The target is a bacterial transferase hexapeptide repeat protein from Helicobacteraceae, possibly just one domain of it. The site is a set of beta strands and their adjoining loops, where a 94-residue minibinder pairs its own strands with the target's backbone.

Target sequence: MAIFTNNDKQTIGNSGNTSIISQGTRIKGDIVSECNLHIDGSLEGSIIAKSNVVIGKSGNVNGSINAEHLVVSGKLMGNCECSIVEILPQGRIEGEVRARELIIEKTAEFVGHSITHKDNEIKHSFDKSKNIPSNTPKKVENVGDTK

Starting binder: GATLTVTPDSLELRSPSLGLRITLEREPDLIRNAARSDRRIRIRNFYADDGEPMQELTIRANGRPLRLRYAEGGEQSDEIRAFFAELAAALAAQ

This is the structural model for those sequences.
């Protein structure tokens, strides 16, 4: 079996770069990121990310997070606004979660409020009947009688 | 055993022997959710047809999903009490 005969042509479908805050790092301030963000250290402040944020098992965030998808294995104290929030086993969120969906895995903890995400408004779509062979008004240029 | 406690501001199911505590609390505008379970819990947030903000809690018990739908910030109702009673019965049957 030819293992990796092409140089680095095997691209895993993960195209986003990831910034990693290693365990032992303590940040007091704000992070603005267009990349995925993985936090194994401590942060006191806010995170504004355009993609995914993962708080790893040793990670501890006190403040607020705005992201597309938030996954928490460590601790978040504060608020978040995301499309999807998932608390993995042994993870804990204490505060307010504004999201379309909050998933709490077994042994995970959530203490606080789940609040409707603004982008959830108006999922109502009216779809009329499908049995409509409609009576199309058809302008036919019929041959009129000559006379 | 399981204990269902009802107050004007909260509905709590506890089972220390199963390591289960599920709490739905109501503050003036919000239902506070505190959940710890040996099962996955999903909370979906959406708007009802009349525009009222709603939440749907799903938890699996006794091999099937149990679903509870309630108004965000709404008052506790007999439906919530019935749901927690059904959940308690399903967990006790295991």
């Amino acid at each position: 079996m030819a293992i990796f005969t092409n140089n680095d042509k095997q691209t895993i479908g993960n195209s986003g770069n990831t910034s990693i805050i290693s365990q032992g790092t303590r940040i007091k301030g704000d992070i603005v990121s267009e990349c995925n963000l993985h936090i194994d250290g401590s942060l006191e402040g806010s995170i504004i990310a355009k993609s995914n944020v993962v708080i790893g098992k040793s990670g501890n965030v006190n403040g607020s997070i705005n992201a597309e998808h938030l996954v928490v294995s460590g601790k978040l104290m504060g608020n978040c606004e995301c499309s999807i929030v998932e608390i993995l086993p042994q993870g804990r969120i204490e505060g307010e979660v504004r999201a379309r969906e909050l998933i709490i895995e077994k042994t995970a903890e959530f203490v606080g409020h789940s609040i409707t995400h603004k982008d959830n408004e108006i999922k109502h779509s009216f779809d009329k009947s499908k049995n409509i062979p409609s009576n199309t008004p058809k302008k036919v240029e019929n041959v009129g009688d000559t006379k | 055993g399981a204990t269902l406690t009802v107050t004007p501001d909260s509905l709590e199911l506890r089972s220390p022997s199963l390591g289960l505590r599920i709490t739905l609390e109501r503050e003036p505008d919000l239902i506070r959710n505190a959940a710890r379970s040996d099962r996955r819990i999903r909370i979906r947030n959406f708007y009802a047809d009349d525009g009222e903000p709603m939440q749907e809690l799903t938890i699996r018990a006794n091999g099937r999903p149990l679903r509870l739908r309630y108004a965000e910030g709404g008052e506790q109702s007999d439906e919530i009490r019935a749901f927690f009673a059904e959940l308690a019965a399903a967990l006790a049957a295991q």

All structures and outcomes here are computed predictions, and none has been tested experimentally. Each design mutates the reference, meaning the best binder so far, and its mutations are carried forward only if it becomes the new reference.

## Design 1: Ala35Ile

Binder Ala35, in strand 4, shares a backbone hydrogen bond with target Phe110. The predicted verdict on Ala35Ile is an impaired binder. The variant has no reliable pose to inspect, but a bulky, branched side chain may crowd the paired strands.

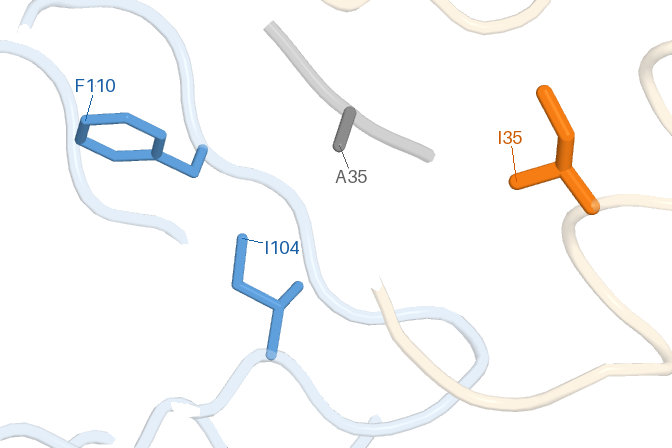
Ala35Ile beside target Ile104 and Phe110, with the old side chain gray, the new one orange and target residues blue. Only one of the repeated predictions is pictured each time, with dashes for its possible hydrogen bonds; some don't hold up in repeat predictions, and the text doesn't count them.

## Design 2: Asp49Asn

Binder Asp49 sits in a loop and only grazes target His124. The expected consequence of Asp49Asn is weakened binding. The binder again cannot be placed with confidence. So faint a contact hardly explains this, though the aspartate might support its own loop.

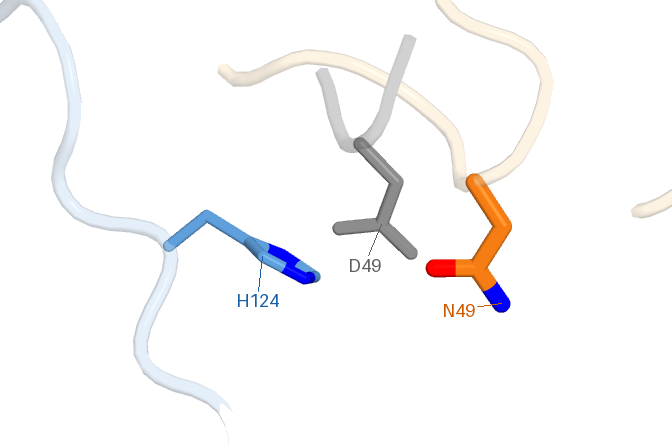
Asp49Asn near target His124.

## Design 3: Asn33Leu, Tyr47Leu, Phe83Ala

Binder Asn33 rests against target Phe110 and pairs with the backbone of Gly112. Binder Tyr47, in strand 5, lies on target Thr116 and Asn120, while Phe83, in the binder's helix, has no lasting target contact. As a variant of the reference, this is predicted to be a far stronger binder, and all three mutations are carried forward.

Leu33 keeps the old contacts, and Leu47 also reaches target Glu121. The pose shifts: binder Asn45 gains a hydrogen bond to the target's Ile115 backbone, and binder Arg32 stops packing against target His113. Leucine plausibly suits the nonpolar Phe110 ring better than asparagine does, but no single mutation can be credited.

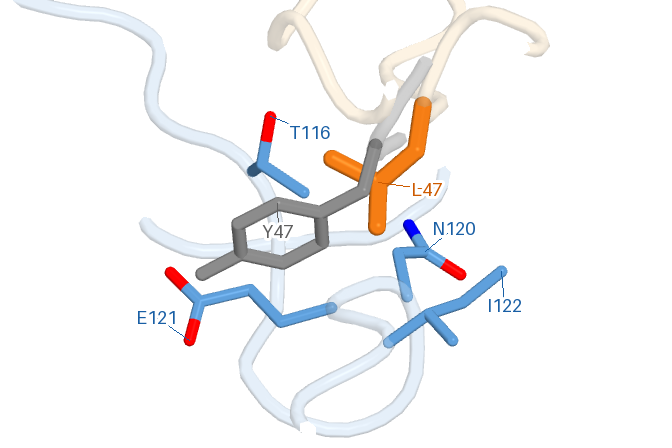
Tyr47Leu with target Thr116, Asn120, Glu121 and Ile122.

## Design 4: Arg39Ala

Binder Arg39, in a loop, brushes target Ile104, Glu105 and Lys106. For Arg39Ala, the computed verdict is an impaired binder. Alanine no longer reaches Glu105, although binder Arg40 now packs against it. Removing positive charge near that glutamate may be the cost.

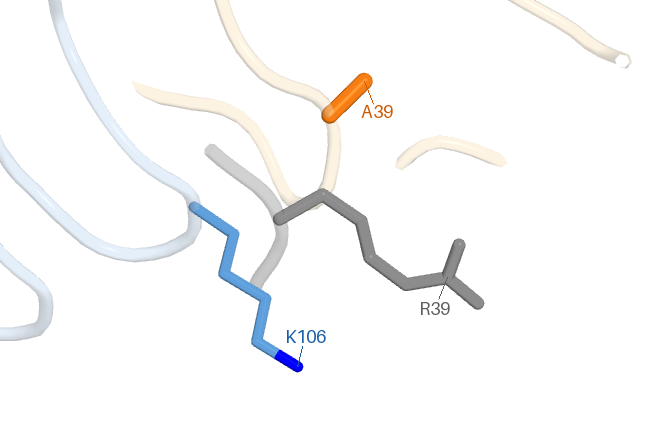
Arg39Ala beside target Lys106.

## Design 5: Gln55His

Binder Gln55, in strand 6, hydrogen-bonds to the backbone of target Ser114. The modelled consequence of Gln55His is preserved binding, so the reference keeps glutamine. Histidine retains the bond and adds packing on Ser114, perhaps offset by packing lost between binder Asn45 and target Ile115, and between binder Leu47 and target Asn120.

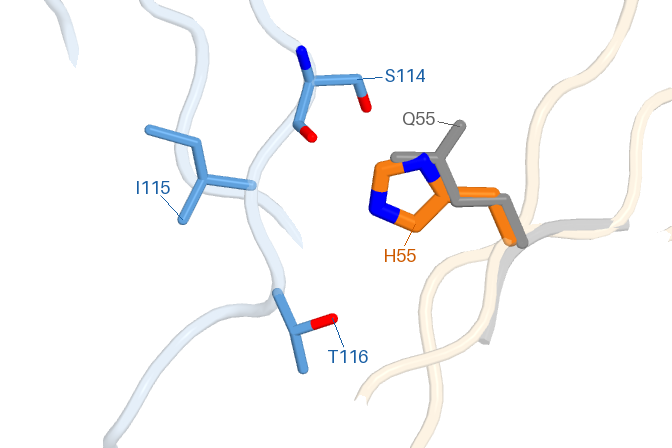
Gln55His with target Ser114, Ile115 and Thr116.

## Design 6: Asp38Gln, Leu47Arg, Met54Ile

Binder Leu47 lies against target Thr116, Asn120 and Glu121. Binder Asp38 only skims target Lys106 and Thr107, as binder Met54 does Thr116. Relative to the reference, this variant is predicted to bind more weakly.

Gln38 and Ile54 keep their faint contacts, and binder Gln55 gains packing on target Ser114, but Arg47 retains just a glancing touch on Thr116. Losing leucine's packing is the likeliest cause, though it is not tested alone.

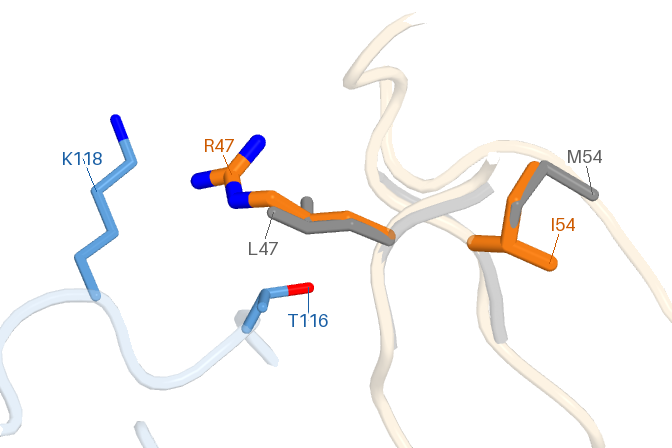
Leu47Arg and Met54Ile near target Thr116 and Lys118.

## Design 7: Arg40Asn

Binder Arg40 reaches from a loop across target Ile103 and forms a salt bridge with Glu105. The predicted verdict on Arg40Asn is a severely impaired binder.

Asparagine touches Glu105 and hydrogen-bonds to the target's Lys106 backbone, but the salt bridge and Ile103 packing are gone, as is a backbone bond from binder Asn45 to target Asn120. Arginine probably fits because it offers both a long aliphatic stem and a charged tip.

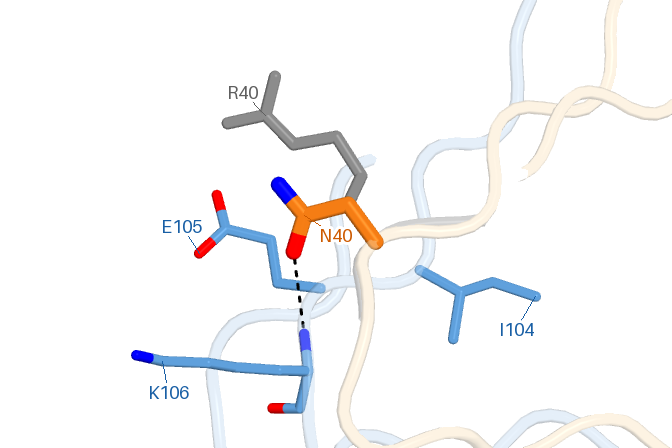
Arg40Asn with target Ile104, Glu105 and Lys106.

## Design 8: Ile31Phe

Binder Ile31, in strand 4, makes marginal contact with target Gly112 and His113. Ile31Phe is modelled as a stronger binder than the reference and replaces it.

Phenylalanine touches the target just as lightly. Binder Asn45 even loses hydrogen bonds to target Ile115 and Asn120, and binder Leu47 loses its Asn120 packing. The contacts don't explain the gain; the ring might steady the binder's own fold.

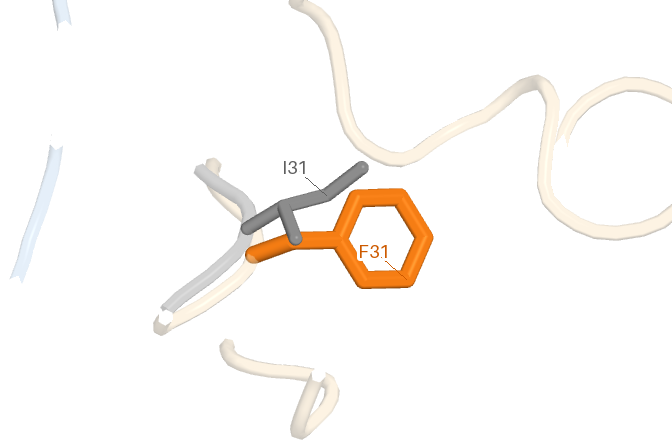
Ile31Phe, with no target residue close enough to draw.

## Design 9: Leu33Glu, Ala35Gly, Arg64Ser

Binder Leu33 sits against target Phe110 and pairs with Gly112, while binder Ala35 pairs with Phe110. Arg64, in binder strand 7, has no regular target partner. The expected consequence is greatly weakened binding.

No dependable pose emerges. Glutamate would put a charge against a nonpolar ring, and glycine tends to loosen strands, so either could undermine strand 4. A contribution from Arg64Ser cannot be excluded.

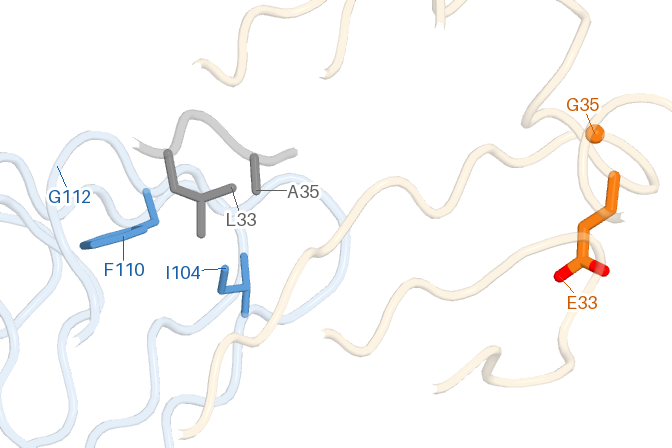
Leu33Glu and Ala35Gly with target Ile104, Phe110 and Gly112.

## Design 10: Ile41Tyr, Glu52Phe, Thr58Gln

Binder Ile41, in strand 5, meets target Ile104 through both packing and a backbone hydrogen bond. Glu52 and Thr58, in binder strand 6, make no stable target contact. This variant is predicted to be a far weaker binder than the reference.

Tyr41 keeps both interactions and the other two positions stay unengaged, but the pose moves, with binder Arg40 now packing against target Glu105. Tyrosine may be too large here, or the other mutations may disturb the binder's sheet.

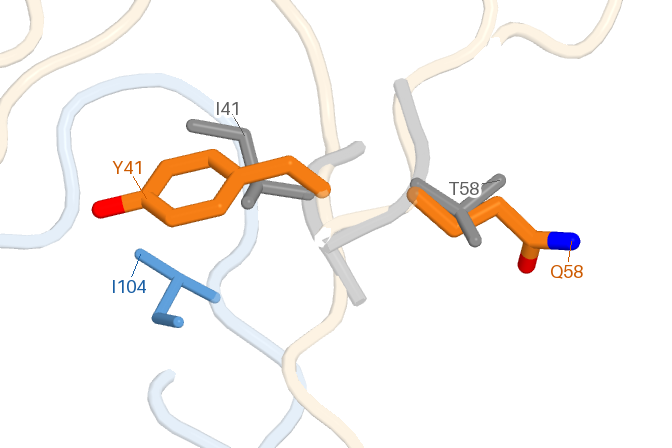
Ile41Tyr and Thr58Gln, shown with target Ile104.

## Design 11: Ile43Leu

Binder Ile43, in strand 5, packs against target Leu102 and pairs with its backbone. The computed verdict on Ile43Leu is an equivalent binder, and isoleucine stays. Both contacts survive a shift in pose, and binder Asn45 regains its bond to target Ile115. Either aliphatic shape seems adequate.

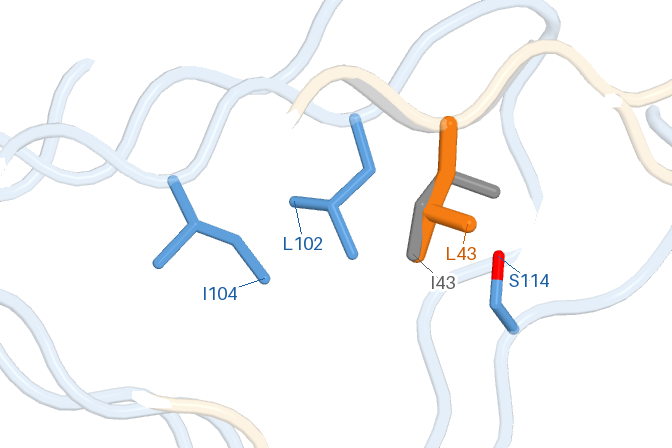
Ile43Leu with target Leu102, Ile104 and Ser114.

## Design 12: Arg39Ser, Arg40Pro, Met54Val

Binder Arg40 supplies packing on target Ile103 and the Glu105 salt bridge. Binder Arg39 lightly touches target Ile104 through Lys106, and binder Met54 grazes target Thr116. The modelled consequence is weakened binding.

The pose shifts, and all three new residues make only faint contacts, with Val54 now near target Ile132. Binder Arg44 gains packing on target Glu101. Losing Arg40's interactions probably contributes, as in design 7, although the drop is smaller here.

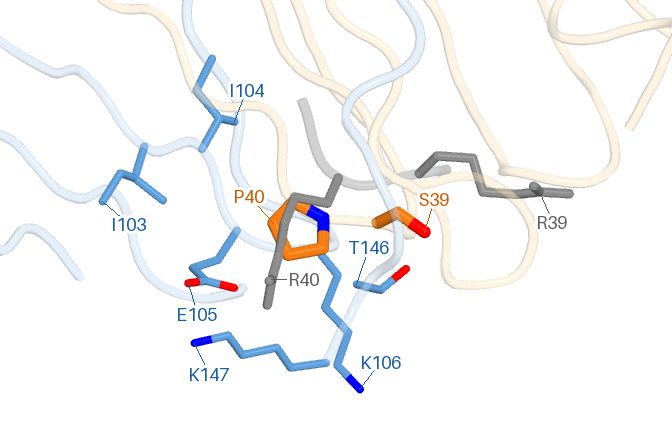
Arg40Pro and Arg39Ser near target Ile103, Ile104, Glu105 and Lys106.

## Design 13: Ala34Arg

Binder Ala34, in strand 4, rests on target Val111. Ala34Arg is predicted to bind about as well as the reference and is not retained. In a shifted pose, arginine keeps that packing and forms a salt bridge with target Glu109, but also approaches target Arg92. Attraction and repulsion may roughly cancel.

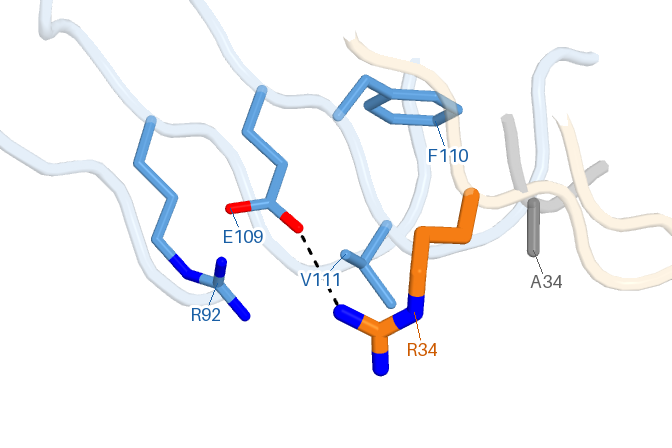
Ala34Arg with target Arg92, Glu109, Phe110 and Val111.

## Design 14: Arg67Met

Binder Arg67, in strand 7, has no persistent contact with the target. The predicted verdict on Arg67Met is an equivalent binder, leaving the reference unchanged. Binder Arg40 adds packing on target Glu105, but methionine itself stays out of the interface, which probably explains the tolerance.

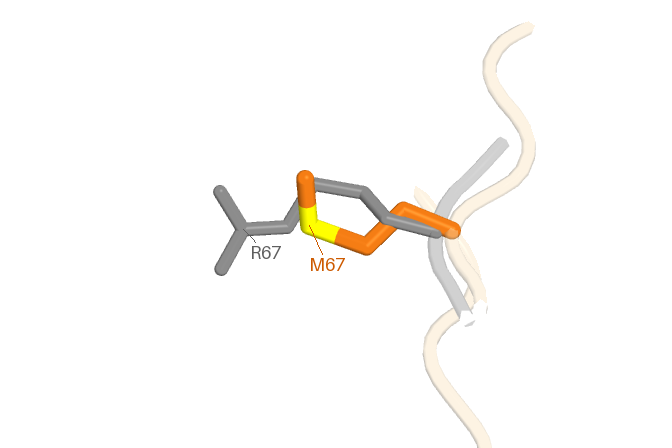
Arg67Met, with no target residue near enough to show.

## Design 15: Asp50Pro

Binder Asp50, in a loop, just reaches target Asp127. The computed consequence of Asp50Pro is sharply weakened binding. Proline makes no consistent target contact, and the pose shifts. The lost touch explains little; proline's restricted backbone may instead distort the loop between strands 5 and 6.

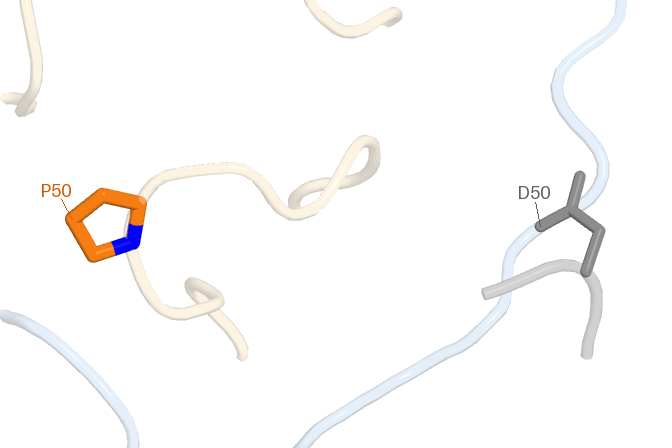
Asp50Pro, with no target residue within drawing range.

## Design 16: Ile41Thr, Glu72Val, Glu86His

Binder Ile41 packs and pairs with target Ile104. Glu72, in a binder loop, lies against target Ile115 and hydrogen-bonds to Thr116's side chain and backbone. Glu86, in the binder's helix, has no steady target partner. This variant is expected to bind more weakly than the reference.

Thr41 keeps only the backbone bond, Val72 disengages, and His86 skims target Val140. As the pose moves, binder Arg36 loses its salt bridge to target Glu109, while binder Arg40 and Asn45 gain contacts with target Glu105 and Ile115, respectively. The losses at positions 41 and 72 are both plausible causes.

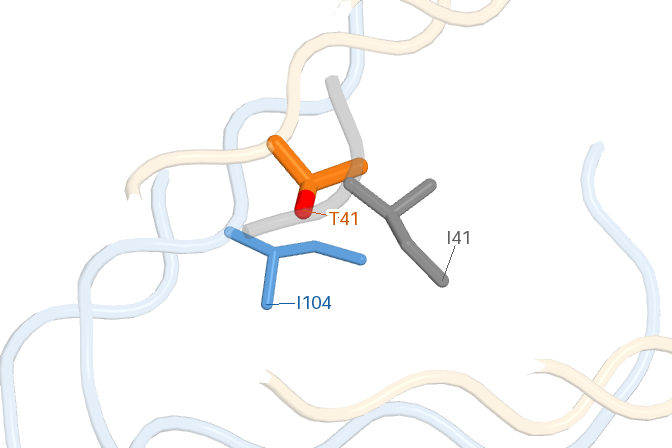
Ile41Thr beside target Ile104.

## Design 17: Pro28Gly

Binder Pro28, in the loop before strand 4, makes no sustained target contact. The predicted verdict on Pro28Gly is an improved binder, which becomes the reference.

Glycine does not engage the target either, but the pose adjusts. Binder Glu27 and Gln55 gain packing on target His113 and Ser114, respectively, and binder Asn45 recovers its bond to the target's Ile115 backbone. A more flexible turn may let nearby strands settle closer.

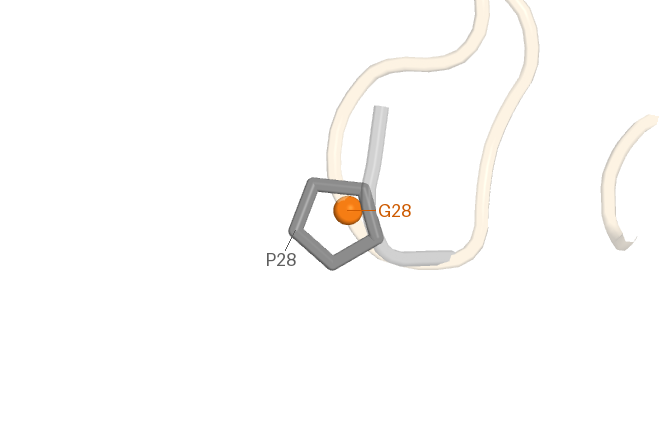
Pro28Gly, with no target residue close enough to appear.

## The resulting binder

Design 17 is the best overall and is predicted to bind far better than the start. It carries Pro28Gly, Ile31Phe, Asn33Leu, Tyr47Leu and Phe83Ala.

Final binder: GATLTVTPDSLELRSPSLGLRITLEREGDLFRLAARSDRRIRIRNFLADDGEPMQELTIRANGRPLRLRYAEGGEQSDEIRAAFAELAAALAAQ

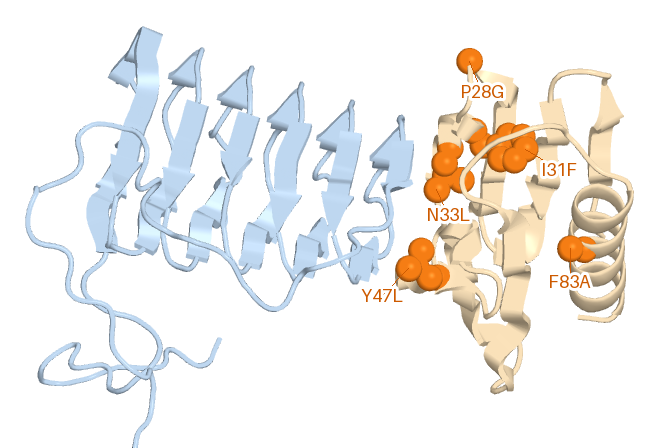
The whole final complex, with the target pale blue, the binder pale orange and side chains that differ from the start as orange spheres.

Against this target, the predictions favor backbone pairing through binder positions 33, 35, 37, 41, 43 and 45, backed by modestly sized nonpolar side chains. That means alanine at 35, isoleucine or leucine at 43 and, on evidence from combined mutations only, leucine at 33 and 47 and isoleucine at 41.

Among polar contacts, they favor binder Arg40 facing target Glu105, with Arg39 beside it in the binder loop, and a hydrogen-bonding glutamine or histidine at 55. Binder Arg32, Arg36 and Arg42 meet target Glu94, Glu109 and Glu101, respectively, while binder Asn45 and Glu72 hydrogen-bond around target Ser114 to Thr116, though none of these five is tested alone.

Away from the main contacts, the predictions favor glycine at 28, phenylalanine at 31 and keeping the aspartates at 49 and 50. They argue against bulk at 35, removing either loop arginine at 39 or 40, and proline at 50. More tentatively, they also disfavor charge at 33 or 47, glycine at 35, and an aromatic or small polar residue at 41.